# Side-chain substitutions in a minibinder against an Asgard protein

The surface covered by the binder combined a largely nonpolar helical patch with neighbouring loops bearing aromatic, polar and acidic side chains. It belonged to an NADH:ubiquinone oxidoreductase-like 20kDa subunit domain-containing protein from the Asgard group.

Target sequence: MKLRFLITSLTSCTGCITALISLDIFPQFLERTKIEHFPFIFDNLNIKECDIALVEGCVSEKNQIKYLHEIRKNAKKLYAFGTCAAFGGILSLSNKKEAYPISKFVDVDGVIPGCPPPAILLGNCLLKLVENKKLKLNLKNMCSTCPLSNQVPLGLSLTIKKIKPRNDEIQFPEENLSCFLNDEILCLGPVTRDGCDHLCIHYGLPCEGCLGPVSKDFTSNFINFLSLFNLSKDLRKYKGIYNRFSKSLLGGKI

Starting minibinder, 65 residues: PSLKERVEEILEKVEYAIEHGHEKYSHQDLADMEIARILIKQYYELGDEEKVLGIIKFAKRKINN

Predicted starting complex, target first:
């Protein structure tokens, strides 16, 4: 018996949808499931009963709240698909209009983190979902498999002068194996869920935390980690420097 | 026209729009066209004519806005 899926977007860039349909295993997913609602395919947008709903994007308009409640009502399980849906994402920092994770308005049964979710993580999540099983997310931080991990600072107080290298300072792991924190560049890898194969780091950029924290109990560790930083005067003026993707989990404290 | 011919025609139009349409189409419309391009190929390989026709209709609306 095929599980019935609803797949939709609220306010998003649709990057999580693109990541989903681009997976090598997506054709097998289509064969093993029945998609009852997917606005990119179907003219009829009436919400039918489904076993699993994947909702991409954040809530930014009141008519989306009604739509989200109708989805919750008709879905046996509902998952926040992507960091925007799970945590608010970068849109939650907007001055124009507030953007909220979907969990602010409905109960969710789990999250598929990332902006977009990495292919390996998303593929493993889909395999669990087609078997109607609970998602099992990585319990380790980015540093556990980081190519720069053997040069992490040993101190409890870190001076941070930059949030990214200048273009002429960009170094790749094969050229310079120094952890960004040793170079006084902010990296959120220690408090961010592992699973993206360090794509940004391989392009010479520090982790910005798009996979979010490892668990909700990790929030105090996140705050404690950030308390180790001595930001330069210039950086203290930037809003959202620590919580671009996880603001709603931290309650706005940072 | 056959399903194959309809798929080939819409994919050509979508691919052209994605490559050359940055001033004519919004970023979101181009992203939606990319989604349609991928889904058409996948459902065509599965032999699901109903879904392919639905996605072709979606893609035509985006191209003709």
């Amino acid at each position: 018996m095929k599980l019935r899926f609803l797949i939709t977007s609220l306010t998003s860039c649709t990057g999580c949808i693109t990541a989903l349909i681009s997976l090598d295993i997506f054709p097998q997913f289509l064969e093993r499931t029945k998609i009852e609602h997917f606005p990119f395919i179907f003219d009829n947008l009436n919400i039918k009963e489904c076993d699993i709903a994947l909702v991409e994007g954040c809530v930014s308009e009141k008519n989306q709240i009604k739509y989200l409640h109708e989805i919750r009502k008709n879905a046996k399980k509902l998952y926040a698909f992507g960091t925007c849906a799970a945590f608010g994402g970068i849109l939650s920092l907007s001055n124009k209009k507030e953007a909220y994770p979907i969990s602010k308005f409905v109960d969710v049964d789990g999250v598929i983190p990332g902006c977009p979710p990495p292919a390996i993580l998303l593929g493993n999540c889909l395999l669990k979902l087609v078997e109607n099983k609970k998602l099992k997310l990585n319990l380790k931080n980015m540093c556990s498999t980081c190519p720069l991990s053997n040069q992490v600072p040993l101190g409890l107080s870190l001076t941070i002068k930059k949030i990214k290298p200048r273009n002429d300072e960009i170094q790749f792991p094969e050229e310079n194996l120094s952890c960004f924190l040793n170079d006084e560049i902010l990296c959120l890898g220690p408090v961010t869920r592992d699973g993206c194969d360090h794509l940004c780091i391989h392009y010479g950029l520090p982790c910005e935390g798009c996979l979010g924290p490892v668990s909700k109990d990790f929030t105090s560790n996140f705050i404690n980690f950030l308390s180790l930083f001595n930001l330069s005067k210039d950086l203290r003026k930037y809003k959202g420097i620590y919580n671009r993707f996880s603001k709603s989990l931290l309650g706005g404290k940072i | 026209p056959s399903l194959k011919e309809r798929v080939e025609e819409i994919l050509e139009k979508v691919e052209y729009a994605i490559e050359h349409g940055h001033e004519k189409y919004s970023h979101q419309d181009l992203a939606d066209m990319e989604i349609a391009r991928i889904l058409i190929k996948q459902y065509y390989e599965l032999g699901d004519e109903e879904k392919v026709l639905g996605i072709i209709k979606f893609a035509k609306r985006k191209i003709n806005n």

The binder met this surface with its second and third helices. All structures and binding outcomes here came from a structure prediction model, and none was measured. Each step was compared with the working design, the best variant up to that point.

## 1. p.Arg61Tyr

Predicted affinity decreased with p.Arg61Tyr. Arg61, on binder helix 3, had formed a salt bridge with target Asp43, and the variant could not be placed reliably. Tyrosine lacks the positive charge for that pairing, which probably explained the loss. Arg61 stayed.

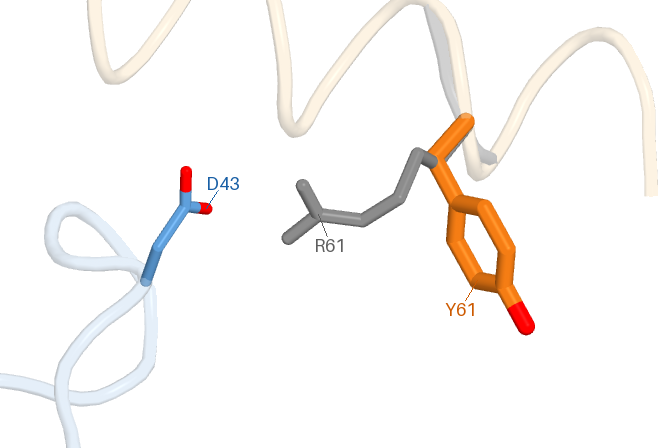
p.Arg61Tyr overlaid on the working design's pose near target Asp43, with the old side chain gray, the new one orange and target residues blue. The close-ups each come from a single predicted structure, whose polar contacts are dashed; the text counts only contacts that most of the models share.

## 2. p.Leu39Ile and p.Lys51Arg

Together, p.Leu39Ile and p.Lys51Arg weakened the modelled interaction and were dropped. Leu39 on binder helix 2 had rested against target Ile21, Phe26 and Phe38, and Lys51 on helix 3 against target Ile41 and Phe42. The variant's binding mode was uncertain. Both substitutions preserved chemical class but altered shape, and either could have been responsible.

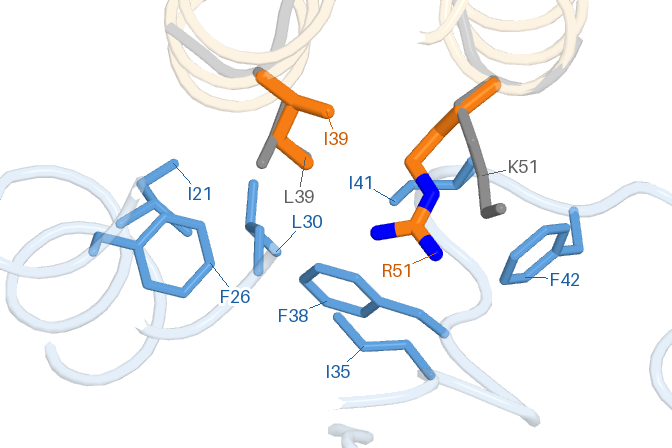
p.Leu39Ile and p.Lys51Arg overlaid on the earlier pose, with target residues including Ile21, Phe26, Phe38, Ile41 and Phe42.

## 3. p.Gln28Glu and p.Lys57Glu

The variant carrying p.Gln28Glu and p.Lys57Glu was inferior by the score. Binder Gln28, on helix 2, had hydrogen-bonded to target Thr14, while Lys57, on helix 3, had made a salt bridge with target Asp43. No dependable pose emerged. Repulsion between the new Glu57 and that aspartate was plausible, but the two effects could not be separated. Neither substitution was kept.

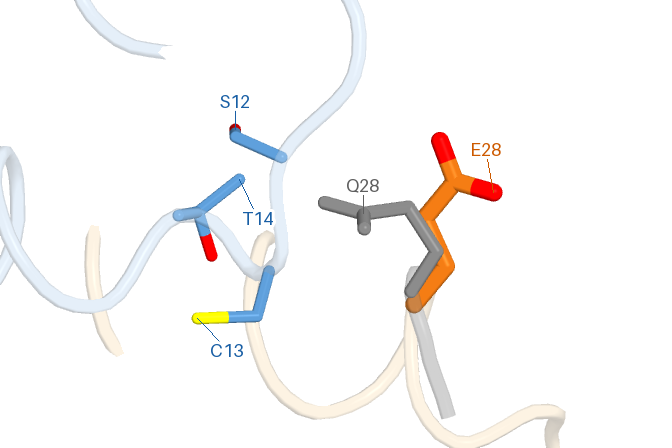
p.Gln28Glu beside target Ser12, Cys13 and Thr14.

## 4. p.Gln42Phe

With p.Gln42Phe, predicted affinity decreased sharply. Gln42 on binder helix 2 had hydrogen-bonded to the backbone of target Ile21 and leaned on target Phe26. The variant had no well-defined placement, perhaps because a rigid ring was too bulky here. The working design was unchanged.

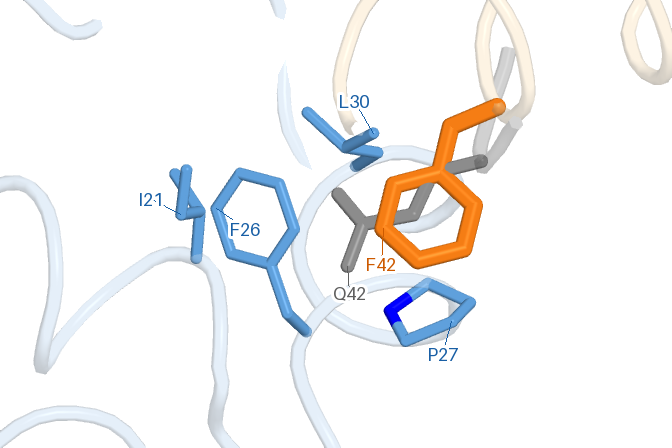
p.Gln42Phe among target Ile21, Phe26, Pro27 and Leu30.

## 5. p.Gln28Glu and p.Asp32Met

Combining p.Gln28Glu with p.Asp32Met made the modelled interaction much weaker, and both were discarded. On binder helix 2, Gln28 had bonded to target Thr14, and Asp32 had lain against target Phe40. The pair moved a negative charge and added a longer nonpolar chain, but without a trustworthy pose the cause remained open.

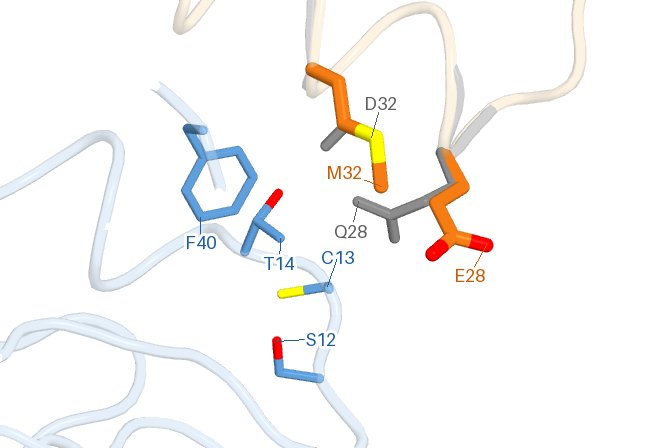
p.Asp32Met and p.Gln28Glu superimposed on the earlier pose, with target Ser12, Cys13, Thr14 and Phe40.

## 6. p.Lys51His

The substitution p.Lys51His was far inferior by the score. Binder Lys51 had lain along target Ile41 and Phe42, whereas the variant found no convincing position. A shorter, mostly neutral imidazole probably could not stand in for lysine's flexible chain, so lysine remained.

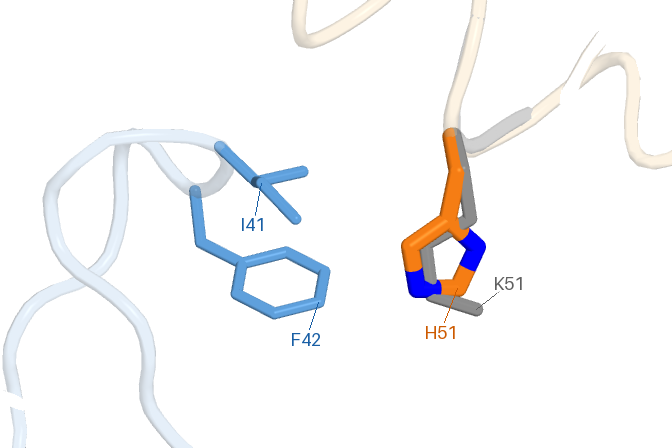
p.Lys51His laid onto the earlier pose beside target Ile41 and Phe42.

## 7. p.Ile55Thr and p.Phe58Tyr

Introducing p.Ile55Thr and p.Phe58Tyr on helix 3 increased predicted affinity, and both entered the working design. Binder Ile55 had packed against target Ile41, while the smaller threonine only grazed target Phe40 and Ile41. Tyr58 preserved the old ring's contact with target Phe40.

Elsewhere, binder Gln28 gained packing and a backbone hydrogen bond with target Cys13, and binder Asp32 gained a hydrogen bond to target Thr14. Binder Leu39 lost touch with target Phe26. The binder may have settled differently, though neither substitution could be credited alone.

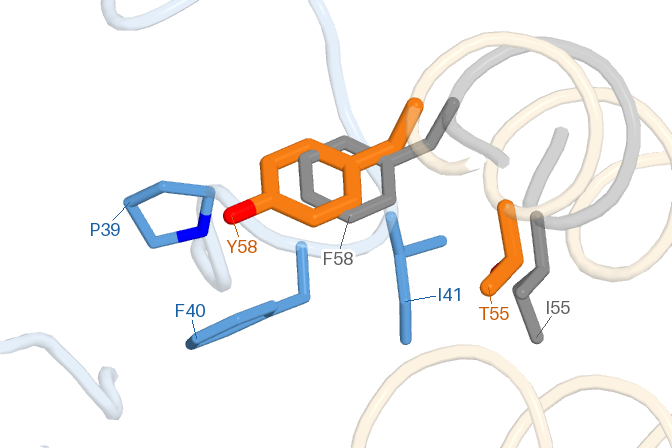
p.Phe58Tyr and p.Ile55Thr with target Pro39, Phe40 and Ile41.

## 8. p.Lys13Glu

After p.Lys13Glu, predicted affinity was essentially unchanged. Neither side chain at this helix 1 position made lasting contact with the target, which probably explained why reversing the charge mattered so little. Lys13 was retained.

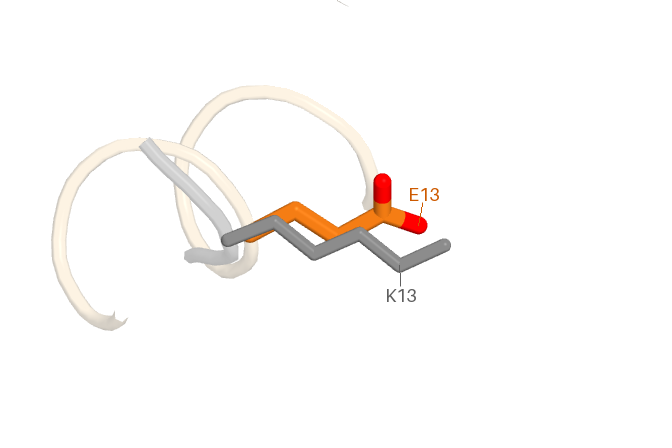
p.Lys13Glu, with no target residue near enough to draw.

## 9. p.Leu39Phe

The modelled interaction became far weaker with p.Leu39Phe. Binder Leu39 had nestled against target Ile21 and Phe38, and the variant could not be positioned with confidence. Both side chains are hydrophobic, so the site seemed sensitive to size and shape. Leucine stayed.

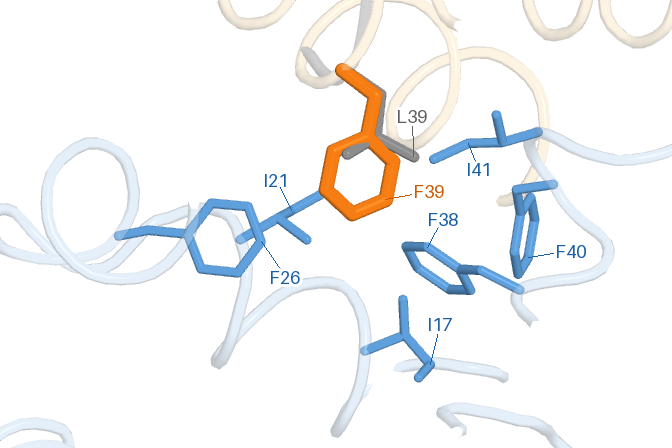
p.Leu39Phe overlaid on the earlier pose among target Ile17, Ile21, Phe26, Phe38, Phe40 and Ile41.

## 10. p.Gln42Thr

The p.Gln42Thr variant was superior by the score and became the working design. Threonine gave up glutamine's hydrogen bond to the target Ile21 backbone, but kept contact with target Phe26 and added Pro27. Binder Leu39 also picked up target Phe26 and Phe40, and binder Leu46 reached target Pro27. A compact residue may have let helix 2 sit more snugly, consistent with the result for phenylalanine in step 4.

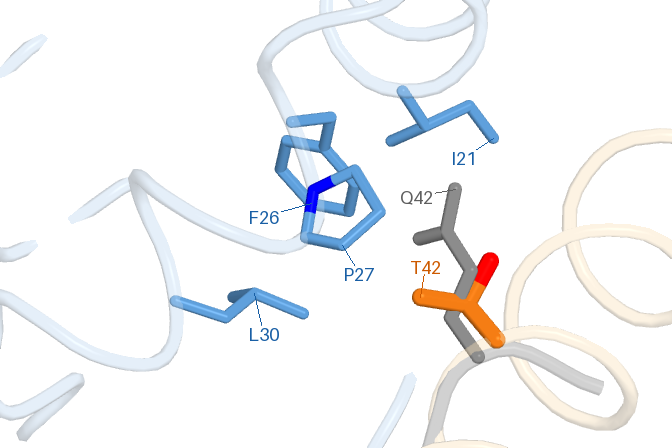
p.Gln42Thr near target Ile21, Phe26, Pro27 and Leu30.

## 11. p.Leu46Tyr

A large decrease in predicted affinity followed p.Leu46Tyr, which was set aside. Leu46 on binder helix 2 had fitted against target Pro27, Leu30 and Glu31. The variant's pose was unreliable, and a long, flat ring may have suited this helical surface poorly.

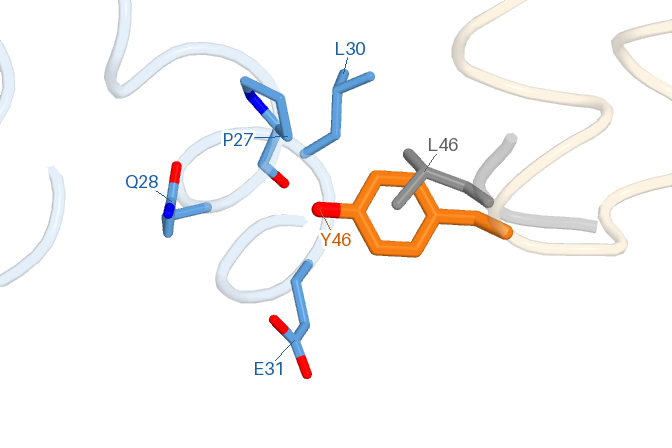
p.Leu46Tyr facing target Pro27, Gln28, Leu30 and Glu31.

## 12. p.Leu46Thr

At the same position, p.Leu46Thr greatly weakened the modelled interaction. Threonine held none of leucine's contacts steadily. Binder Leu39 also lost target Phe40, and binder Thr42 lost target Pro27. The new side chain was probably too short and polar to cover the patch, and Leu46 was kept.

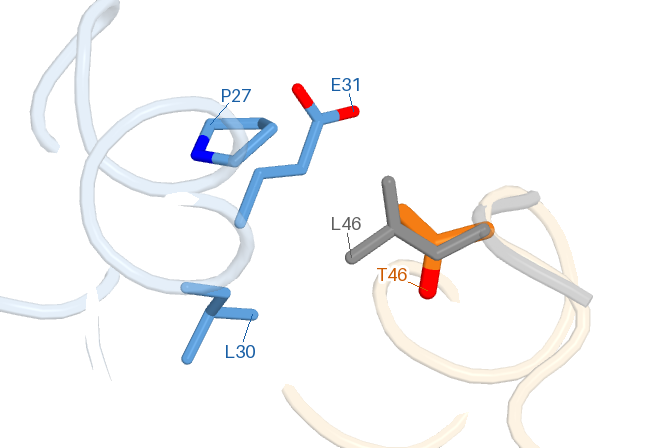
p.Leu46Thr with target Pro27, Leu30 and Glu31.

## 13. p.Tyr43Arg

By the score, p.Tyr43Arg was markedly inferior and was not adopted. Tyr43 on binder helix 2 had touched target Leu30 and Ile41, and the variant yielded no credible arrangement. Placing a charged group against those nonpolar residues was a likely cost.

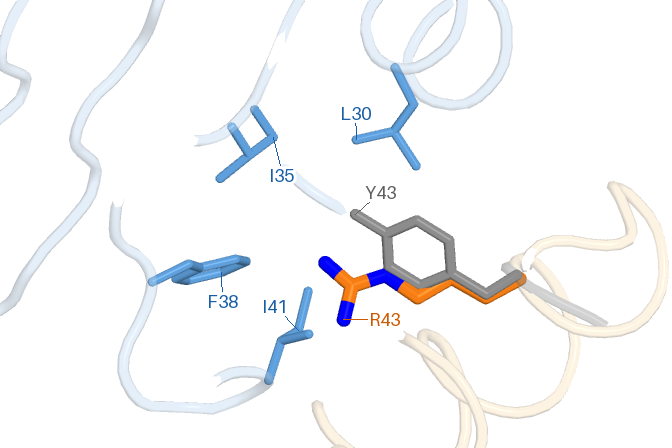
p.Tyr43Arg superimposed on the earlier pose, with target Leu30, Ile35, Phe38 and Ile41.

## 14. p.Leu46Phe

Predicted affinity decreased steeply with p.Leu46Phe. The ring still met target Leu30 and Glu31, but both it and binder Thr42 were out of contact with target Pro27. Together with steps 11 and 12, this suggested that leucine's shape mattered beyond its hydrophobicity. The working design kept Leu46.

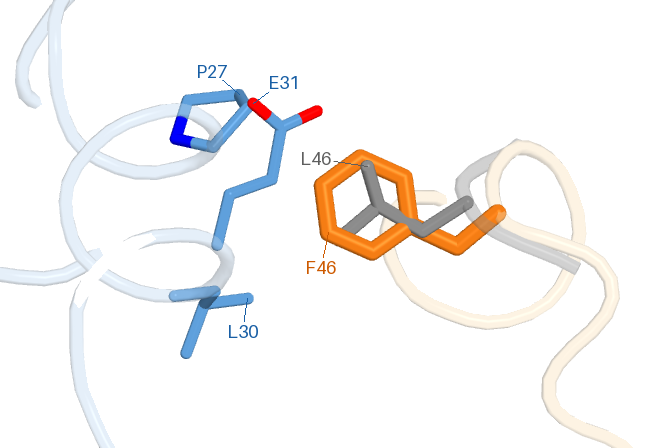
p.Leu46Phe beside target Pro27, Leu30 and Glu31.

## 15. p.Tyr43Leu

With p.Tyr43Leu the modelled interaction grew stronger, and the substitution was carried forward. Leucine retained tyrosine's contact with target Ile41 but not Leu30, and binder Thr42 lost target Phe26. These contacts did not explain the gain. A smaller nonpolar side chain may simply have been easier to accommodate.

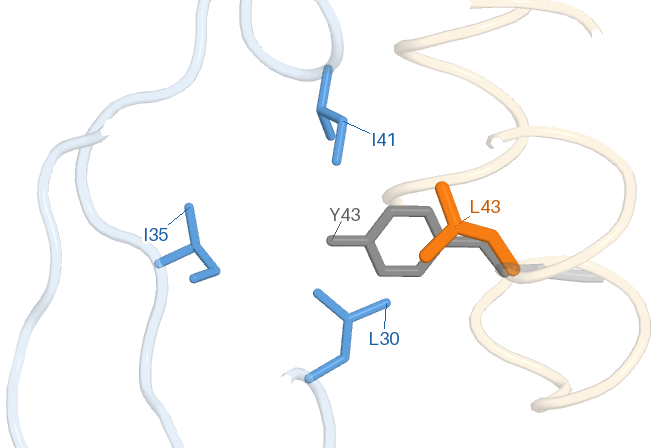
p.Tyr43Leu near target Leu30, Ile35 and Ile41.

## 16. p.Gln28Glu

On its own, p.Gln28Glu decreased predicted affinity, so Gln28 stayed. The glutamine had packed against target Cys13 and hydrogen-bonded to its backbone and to target Thr14, whereas glutamate made no persistent contact. Binder Asp32 also lost its bond to target Thr14, and binder Ile35 its contact with target Thr18. This loop appeared to prefer a neutral amide, which can donate hydrogen bonds as a carboxylate cannot.

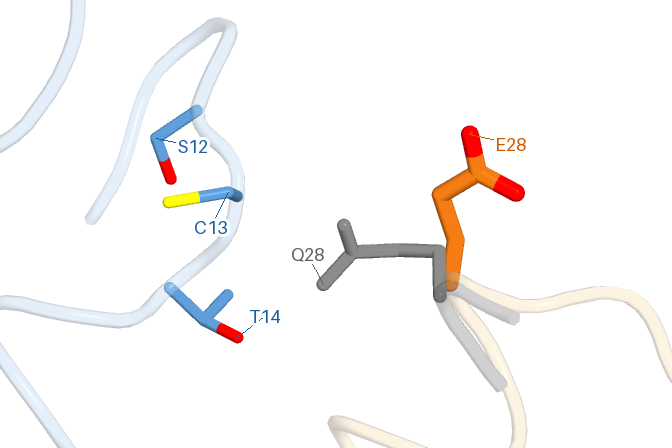
p.Gln28Glu alongside target Ser12, Cys13 and Thr14.

## 17. p.Ile35Asn

The p.Ile35Asn variant was about level with the working design by the score. Ile35 on binder helix 2 had contacted target Thr14, Ile17, Thr18, Ile21 and Phe40. Asparagine lost Ile17 but still packed against Thr18, Ile21 and Phe40, and it hydrogen-bonded to both target threonines, including the Thr14 backbone. Binder Thr55 gained a bond to the target Phe40 backbone. The new polar bonds perhaps just offset the reduced hydrophobic burial. Ile35 was retained.

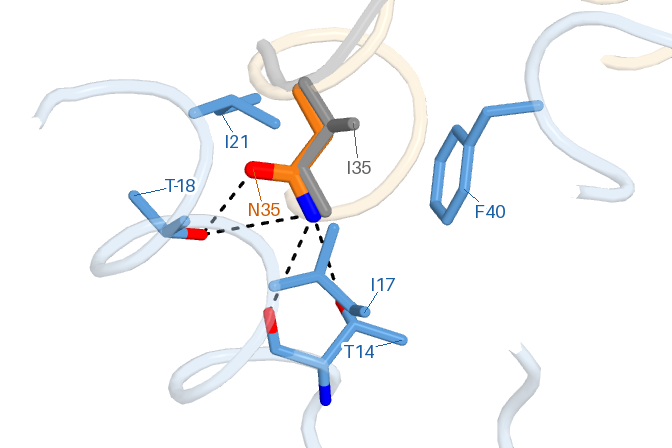
p.Ile35Asn among target Thr14, Ile17, Thr18, Ile21 and Phe40.

## The resulting design

The best design carried p.Gln42Thr, p.Tyr43Leu, p.Ile55Thr and p.Phe58Tyr. It was far superior to the start by the score, and its interface was confidently predicted.

Final sequence: PSLKERVEEILEKVEYAIEHGHEKYSHQDLADMEIARILIKTLYELGDEEKVLGTIKYAKRKINN

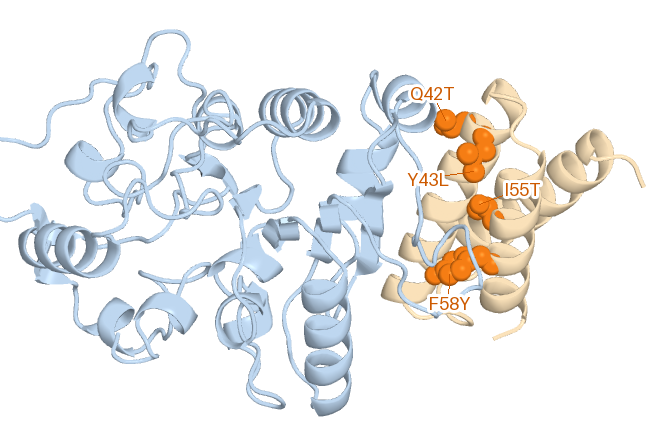
The whole final complex, with the target pale blue, the binder pale orange and side chains differing from the start as orange spheres.

On binder helix 2, the predictions favored leucines at 39, 43 and 46 over the target's nonpolar patch, with compact Thr42 against target Pro27. Position 35 accepted either isoleucine or hydrogen-bonding asparagine, and the unvaried Ile38 helped cover target Ile21. Neutral Gln28 was preferred at target Cys13 and Thr14, with binder Asp32 bonding alongside.

On helix 3, the favored design placed Lys51 along target Ile41 and Phe42, Tyr58 (tested only with Thr55) on target Phe40, and positive Lys57 and Arg61 at target Asp43. The predictions disfavored aromatic rings at binder positions 39, 42 and 46, as well as threonine at 46, arginine at 43, glutamate at 28, histidine at 51 and tyrosine at 61.